Interviewer: The target is an HCP-like protein from Gigaspora margarita.

Target sequence: MSSDKELCILGWKYQFGIDVEKDLEKAFDFYKQAADLGDAEGMFQIAEFYHLGIHVKKDRNKAFECFQKSASTGFEMGIS

Starting minibinder sequence: DLRAEAERLFEEYRRLQEEFIRNPNAPPEERIAAMRRISARYMRIYEAYKELGDEEGIYELFDVRAEFLDEVR

Backbone model:
Amino acid sequence: MSSDKELCILGWKYQFGIDVEKDLEKAFDFYKQAADLGDAEGMFQIAEFYHLGIHVKKDRNKAFECFQKSASTGFEMGIS
Amino acid sequence: DLRAEAERLFEEYRRLQEEFIRNPNAPPEERIAAMRRISARYMRIYEAYKELGDEEGIYELFDVRAEFLDEVR
Repeated sequence: MSSDKELCILGWKYQFGIDVEKDLEKAFDFYKQAADLGDAEGMFQIAEFYHLGIHVKKDRNKAFECFQKSASTGFEMGIS
Repeated sequence: DLRAEAERLFEEYRRLQEEFIRNPNAPPEERIAAMRRISARYMRIYEAYKELGDEEGIYELFDVRAEFLDEVR
């Protein structure tokens, strides 16, 4: 399992309280680290936090940018 | 076809969410595996609706996601 996938797992653990106490700040930080490593899922989760205002102030423009970046990253390998 | 696949994935996504919500005391590795399946479907449904240009589908997906997050809070 790559380190970027490990980071997303930690993000899920803290976001949903899996074997740890829920901590949205840590979840966001782990997703951000994954996104910084180019992980499409990490970028997608960051976009969700901005879209829904989870832990951060709701920011529709930032969310949209992150969703597009995630889709572009996820599609680079097989998209026309 | 892509729309039919998106709708099938959406139904599975909802079912997986319900299963996750109903089993809060499942072993951690099972809960992590469930989240991997939920996340994969979520991303795939988003991509399908985006390719279809179905903005209404994307908003519905986000609403269902928000409801899920509120229920597991």

Designer: However plausible they seem, the structures and binding effects here are all computed predictions, not measurements.

Interviewer: How does the binder variant p.Ser39Ala fare against the target, compared with the starting design?

Designer: It is predicted to fare worse, so the starting design remains the running best. Ser39, on the binder's second helix, rests against the target's Trp12 and hydrogen-bonds to its Glu41. Alanine has no hydroxyl to make that bond. This is a likely cause, but only an inference, since the variant cannot be placed reliably on the target.

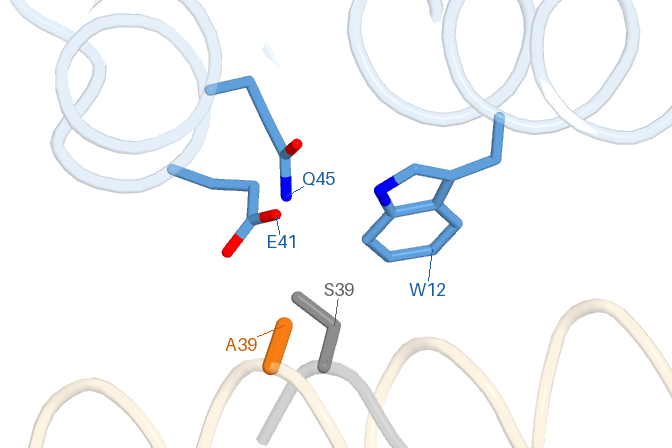
The p.Ser39Ala site, with the old side chain in gray, the new one in orange, and target residues Trp12, Glu41 and Gln45 in blue. Only one of the repeated predictions is pictured each time, with dashes for its possible hydrogen bonds; a bond that most other predictions lack is treated as absent in the text.

Interviewer: Would you label p.Phe62His a gain, a loss or neutral for binding?

Designer: A predicted loss, and it is dropped. Phe62, on the binder's third helix, lies against the target's His51 and Phe67. Histidine keeps a ring, but a smaller, more polar one, which probably suits that aromatic patch less well. The modelled complex is too uncertain to show its contacts.

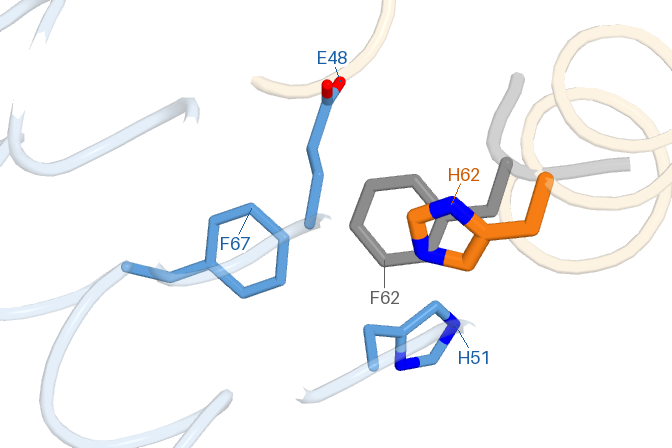
Close-up of p.Phe62His with target residues Glu48, His51 and Phe67.

Interviewer: How would you describe the impact of p.Phe62Gly?

Designer: Negative, by the prediction, so Phe62 stays. Glycine leaves no side chain to meet the target's His51 and Phe67, and it tends to loosen helices. Again no trustworthy arrangement emerges. Both replacements suggest that the position prefers a large hydrophobic group.

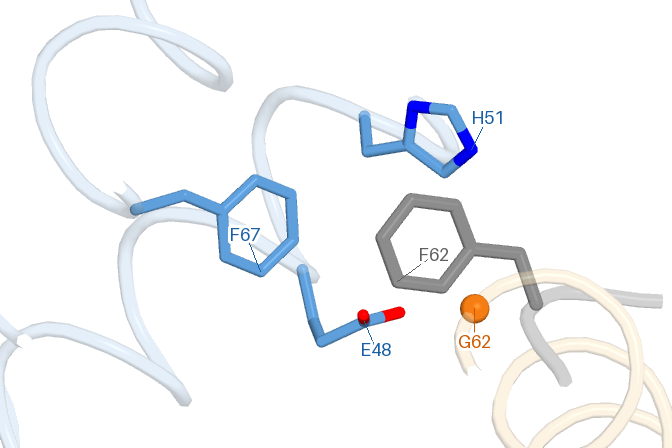
Close-up of p.Phe62Gly with target residues Glu48, His51 and Phe67.

Interviewer: What does p.Ser39Tyr do to affinity for the target?

Designer: It sharply reduces predicted affinity and is discarded. Tyrosine has a hydroxyl, as serine does, but carries it at the end of a bulky ring. It presumably cannot fit beside the target's Trp12 while bonding to Glu41, though there is no dependable structure to confirm a clash.

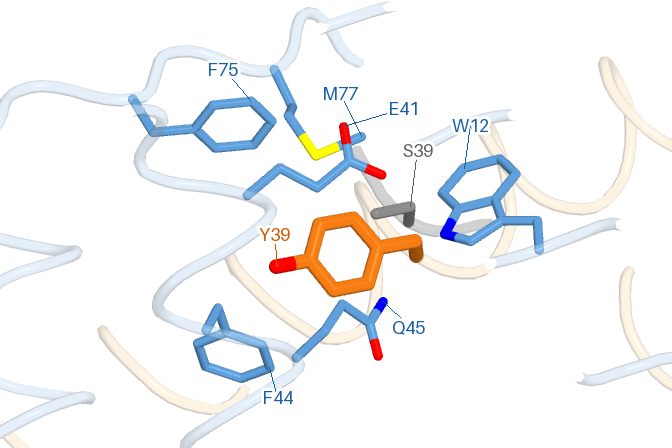
The p.Ser39Tyr site with target residues including Trp12, Glu41, Phe44 and Gln45.

Interviewer: How does p.Arg73Gln fare against the running best?

Designer: It is predicted to fare better and becomes the running best. Arg73, at the binder's tail, hydrogen-bonds to the target's Lys22 through the backbone. Gln73 instead bonds to the target's Gln15 and nestles against Gln15, Leu24 and Ile54. A neutral amide may settle there more easily than a long, positive side chain near a lysine.

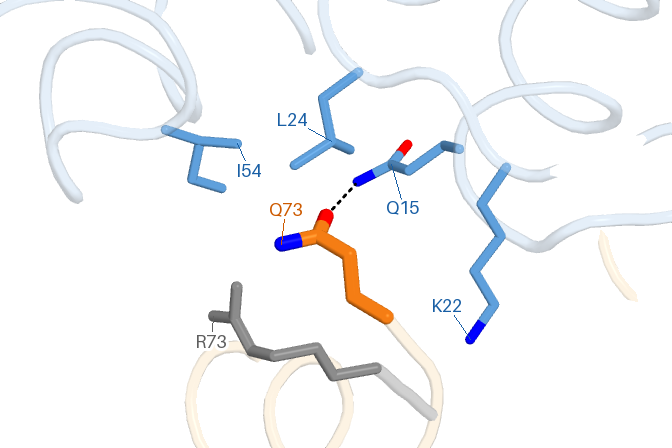
Close-up of p.Arg73Gln with target residues Gln15, Lys22, Leu24 and Ile54.

Interviewer: Is p.Ser39Asn a gain, a loss or neutral?

Designer: A computed gain, and it is carried forward. Asparagine keeps serine's hydrogen bond to the target's Glu41, while the binder's Tyr46 loses touch with the target's Ala71. Those contacts don't explain the improvement. Still, taken with alanine and tyrosine, the result suggests that position 39 suits a compact hydrogen-bond donor.

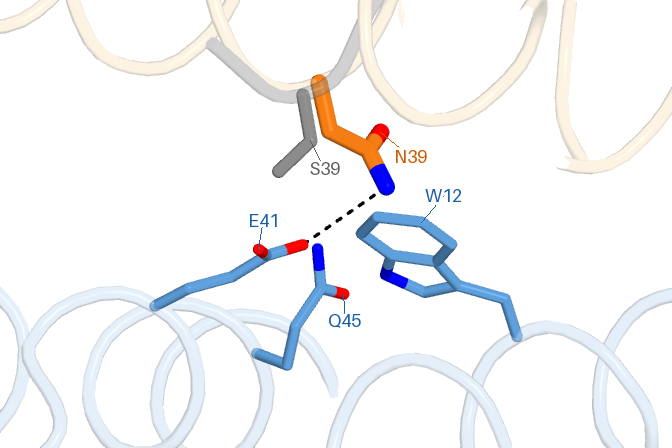
The p.Ser39Asn site with target residues Trp12, Glu41 and Gln45.

Interviewer: What impact does p.Arg36Ala have on binding?

Designer: A strongly negative one in the prediction, so Arg36 stays on the second helix. Both arginine and alanine touch the target's Trp12, and the binder's Glu47 even picks up the target's Phe75. Arginine can cover more of an aromatic ring, but the contacts give no clear reason for so large a drop.

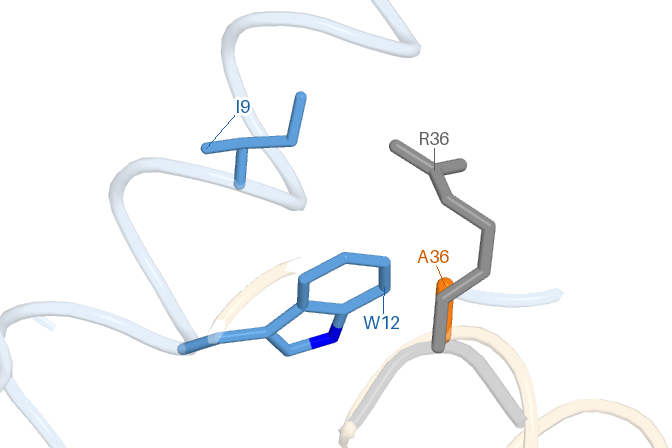
Close-up of p.Arg36Ala with target residues Ile9 and Trp12.

Interviewer: And what does p.Met35Ile do to affinity?

Designer: It raises the predicted affinity, giving a new running best. Either side chain reaches from the second helix to the target's Trp12 and Phe16. With isoleucine, the binder's Met43 and Glu47 also meet the target's Phe75, and the binder's Phe68 meets Phe16. A branched, less flexible hydrophobic residue may seat the helices more snugly.

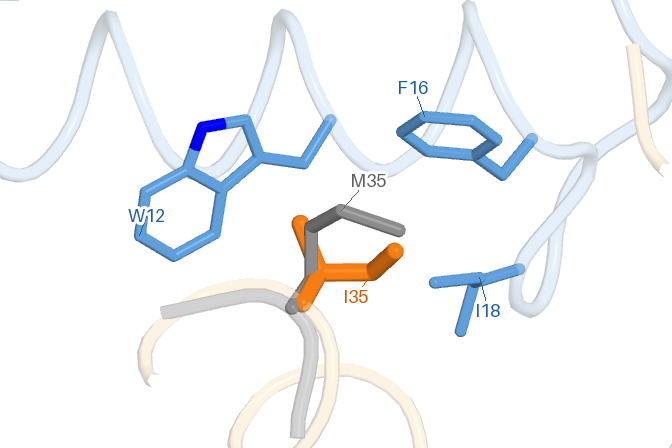
The p.Met35Ile site with target residues Trp12, Phe16 and Ile18.

Interviewer: With Ile35 in place, how does p.Arg36Ala fare?

Designer: About equally, as modelled, and the running best is unchanged. Contact with the target's Trp12 again survives. The only sequence difference from the earlier attempt is the neighbouring Ile35, so perhaps it secures this patch well enough to make arginine dispensable. A mutation's effect can depend heavily on its background.

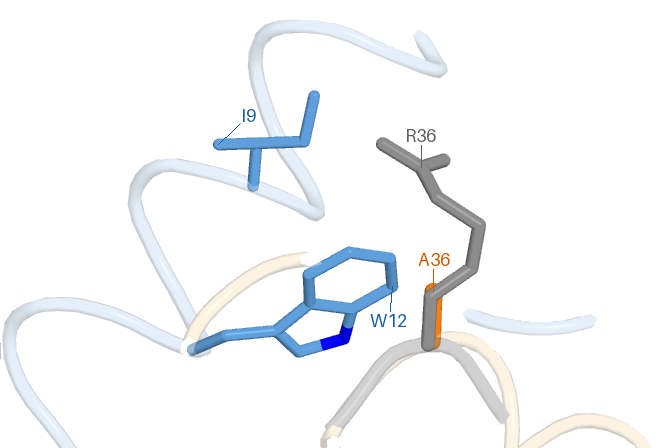
Close-up of p.Arg36Ala beside target residues Ile9 and Trp12.

Interviewer: Gain, loss or neutral for p.Leu69Met?

Designer: A large predicted loss, so leucine stays. Leu69, on the third helix, leans on the target's Phe16. Methionine keeps that contact and adds the neighbouring Gln15. However, the binder's Ala66 leaves the target's Leu52, and the binder's Gln73 no longer lies snugly against the target's Gln15 and Leu24. The longer side chain may disturb how this end of the helix sits.

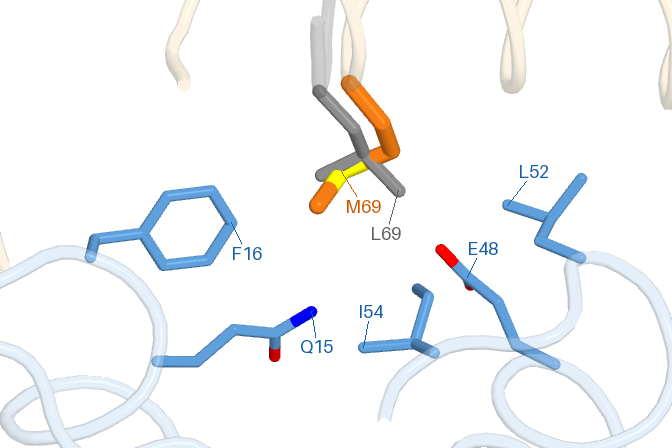
The p.Leu69Met site with target residues Gln15, Phe16, Glu48, Leu52 and Ile54.

Interviewer: How would you describe the impact of p.Tyr42Glu + p.Tyr59Asp?

Designer: Positive, according to the prediction, and both join the running best. On the second helix, Tyr42 touches the target's Phe44 and Glu48 and hydrogen-bonds to the latter. Glu42 keeps the Phe44 contact but puts a negative charge near Glu48, which is normally unfavorable. Position 59, on the third helix, has no lasting target contact before or after.

Elsewhere, the binder's Met43 gains the target's Ala40, while the binder's Gln73 loses its hold on the target's Gln15 and Leu24. These changes don't readily explain the gain, and neither mutation can take the credit alone.

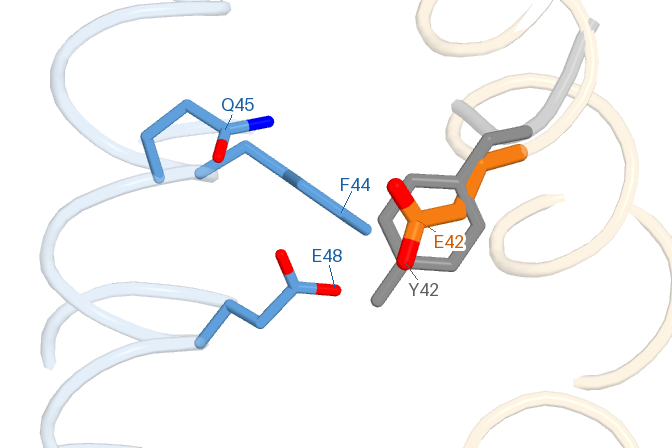
Close-up of p.Tyr42Glu with target residues Phe44, Gln45 and Glu48.

Interviewer: What happens to affinity with p.Ile32Val?

Designer: It is expected to stay about the same, and Ile32 is retained. This second-helix residue sits among the target's Ile9, Trp12, Lys13 and Ile18. Valine, a carbon smaller, no longer reaches Ile9 but keeps the rest, which apparently is enough.

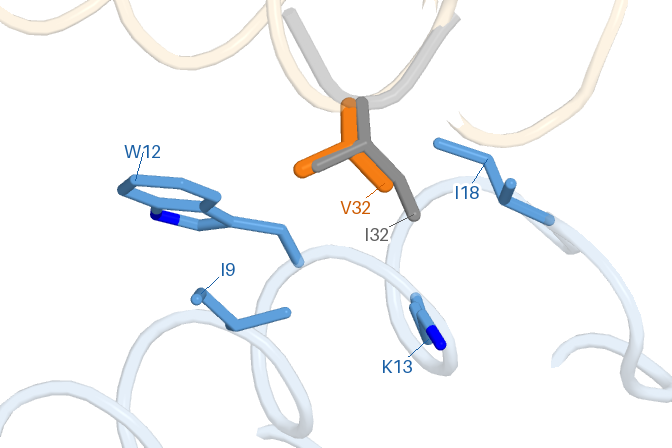
The p.Ile32Val site with target residues Ile9, Trp12, Lys13 and Ile18.

Interviewer: How does p.Arg36Ala fare now that the binder carries Glu42 and Asp59?

Designer: About equally in the prediction, so it is not adopted. Either residue contacts the target's Trp12. That fits the idea that the long side chain matters little once the binder has Ile35.

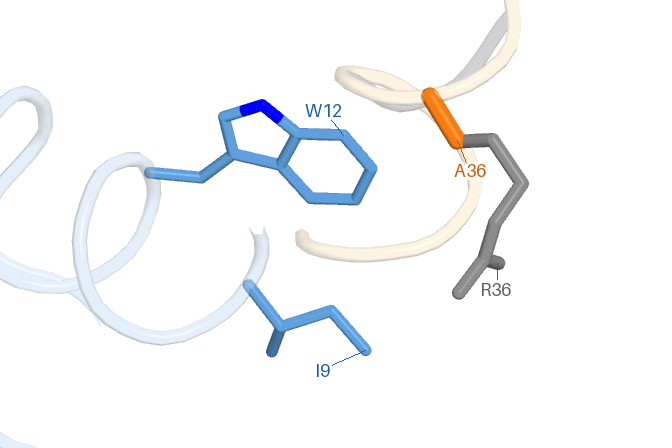
The p.Arg36Ala site with target residues Ile9 and Trp12.

Interviewer: How would you label the pair p.Arg36Ala + p.Glu47Gln?

Designer: Neutral for computed binding, and neither is kept. Ala36 still meets the target's Trp12. Position 47, further along the second helix, only grazes the target's Ala71 whether charged or not. The binder's Ala66 loses the target's Leu52 at no evident cost, so that contact alone probably doesn't explain the drop with Met69.

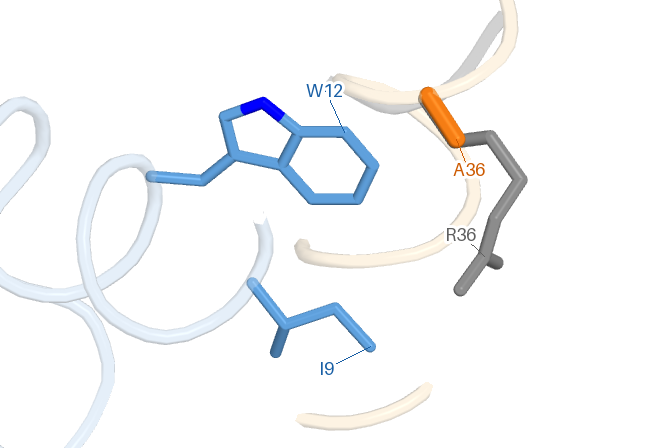
Close-up of p.Arg36Ala with the target's Ile9 and Trp12.

Interviewer: What is the impact of p.Glu42Phe?

Designer: Negative, as predicted binding goes, so Glu42 stays. Phenylalanine removes the like-charge pairing, keeps the target's Phe44 and adds its Phe67, but other contacts shift. The target's Glu41 loses its hydrogen bond with the binder's Asn39 and forms a salt bridge with the binder's Arg36. The target's Ile18 trades the binder's Ile32 for Pro28, and the binder's Met43 leaves the target's Ala40. Better local packing may come at the expense of the fit along the helix.

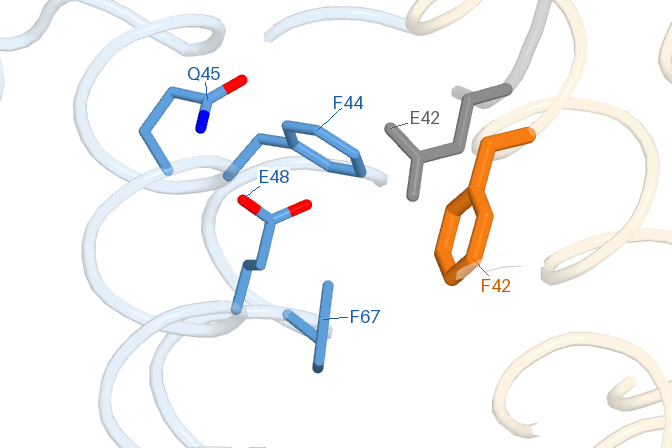
The p.Glu42Phe site with target residues Phe44, Gln45, Glu48 and Phe67.

Interviewer: What does p.Glu47Gln alone do to affinity?

Designer: It leaves predicted affinity much as it is, and the running best stands. Where glutamate brushes the target's Ala71, glutamine rests on its Phe75. Neither that contact nor the loss of charge seems to matter much.

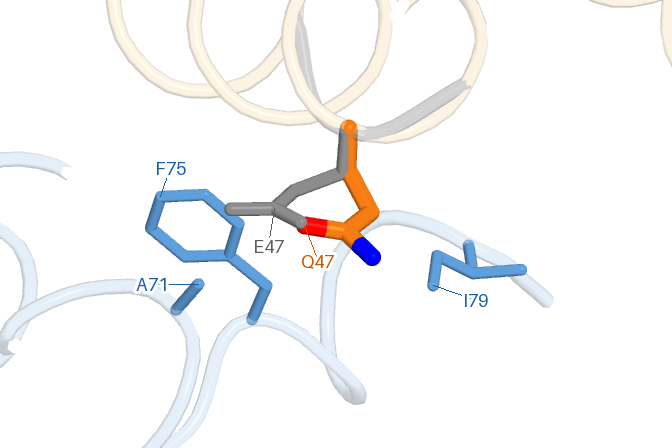
Close-up of p.Glu47Gln with target residues Ala71, Phe75 and Ile79.

Interviewer: How does p.Glu42Arg + p.Glu47Ala compare with the running best?

Designer: It is predicted to fare worse, and both are dropped. Arg42 keeps the target's Phe44 and turns the like-charge pairing with Glu48 into a salt bridge. Ala47 meets the target's Phe75, while the binder's Ala66 loses the target's Leu52. The contacts don't account for the decline, and this step cannot separate the mutations. It does show that a new salt bridge is no guarantee of a better design.

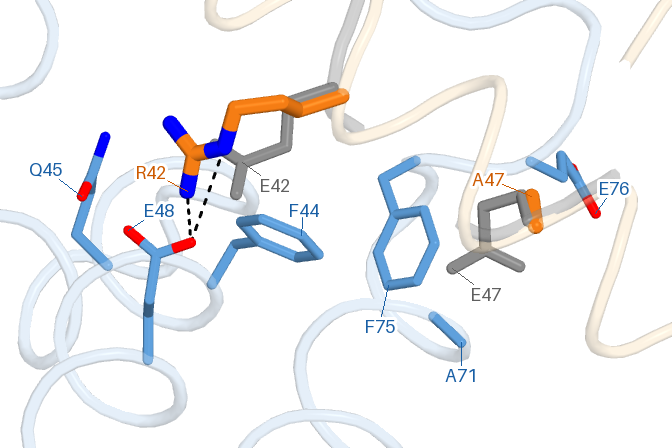
The p.Glu42Arg + p.Glu47Ala sites with target residues including Phe44, Glu48, Ala71 and Phe75.

Interviewer: Is p.Glu11Ala + p.Tyr46Phe a gain, a loss or neutral?

Designer: Neutral, as modelled, so neither is carried forward. Position 11, on the binder's first helix, makes no consistent target contact either way. On the second helix, Phe46 lies against the target's Phe44 and Phe67 just as tyrosine does, suggesting that the ring matters more than the hydroxyl. A new hydrogen bond from the binder's Lys50 to the target's Gln68 brings no clear net benefit.

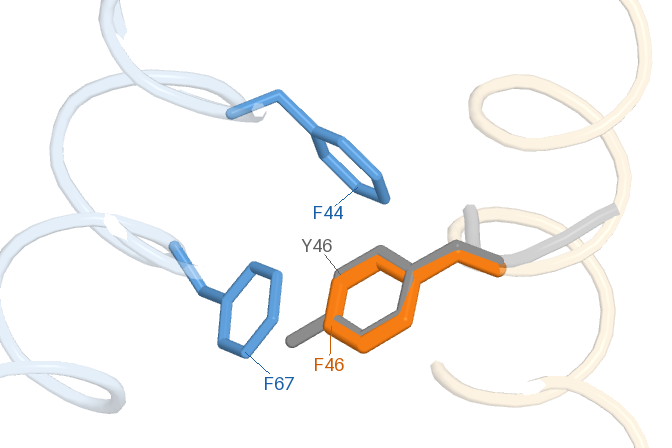
Close-up of p.Tyr46Phe with target residues Phe44 and Phe67.

Interviewer: Which design is best overall?

Designer: The one carrying p.Met35Ile + p.Ser39Asn + p.Tyr42Glu + p.Tyr59Asp + p.Arg73Gln. It is predicted to be far better than the start, and its interface is modelled with confidence.

Final sequence: DLRAEAERLFEEYRRLQEEFIRNPNAPPEERIAAIRRINAREMRIYEAYKELGDEEGIDELFDVRAEFLDEVQ

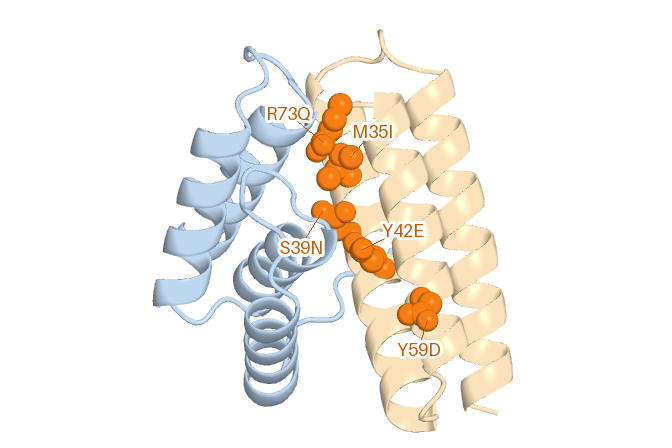
The whole final complex, with the target in pale blue, the binder in pale orange and the side chains that differ from the start as orange spheres.

Interviewer: So what does this target want from a binder?

Designer: The predictions favor hydrophobic cover for its aromatic patches. Around the target's Trp12, Phe16 and Ile18, that means branched side chains on the binder: isoleucine or valine at 32, isoleucine at 35 and leucine at 69, supported by Phe20, Phe68 and Val72. Around the target's Phe44, His51 and Phe67, it means rings, with phenylalanine at binder position 62 and tyrosine or phenylalanine at 46, alongside Met43.

Among polar residues, they favor a compact donor at 39, preferably asparagine, facing the target's Glu41, while the binder's Arg65 keeps a salt bridge to the target's Glu48. Glutamine is preferred to arginine at 73, although its contacts don't persist in the final model. Glu42 with Asp59 is favored for reasons the contacts leave open. Position 47 tolerates glutamine, and 36 tolerates alanine once Ile35 is present.

The predictions argue against alanine or tyrosine at 39, histidine or glycine at 62, and methionine at 35 or especially 69. They also disfavor relieving the apparent charge conflict at 42 with phenylalanine, or with arginine when paired with Ala47.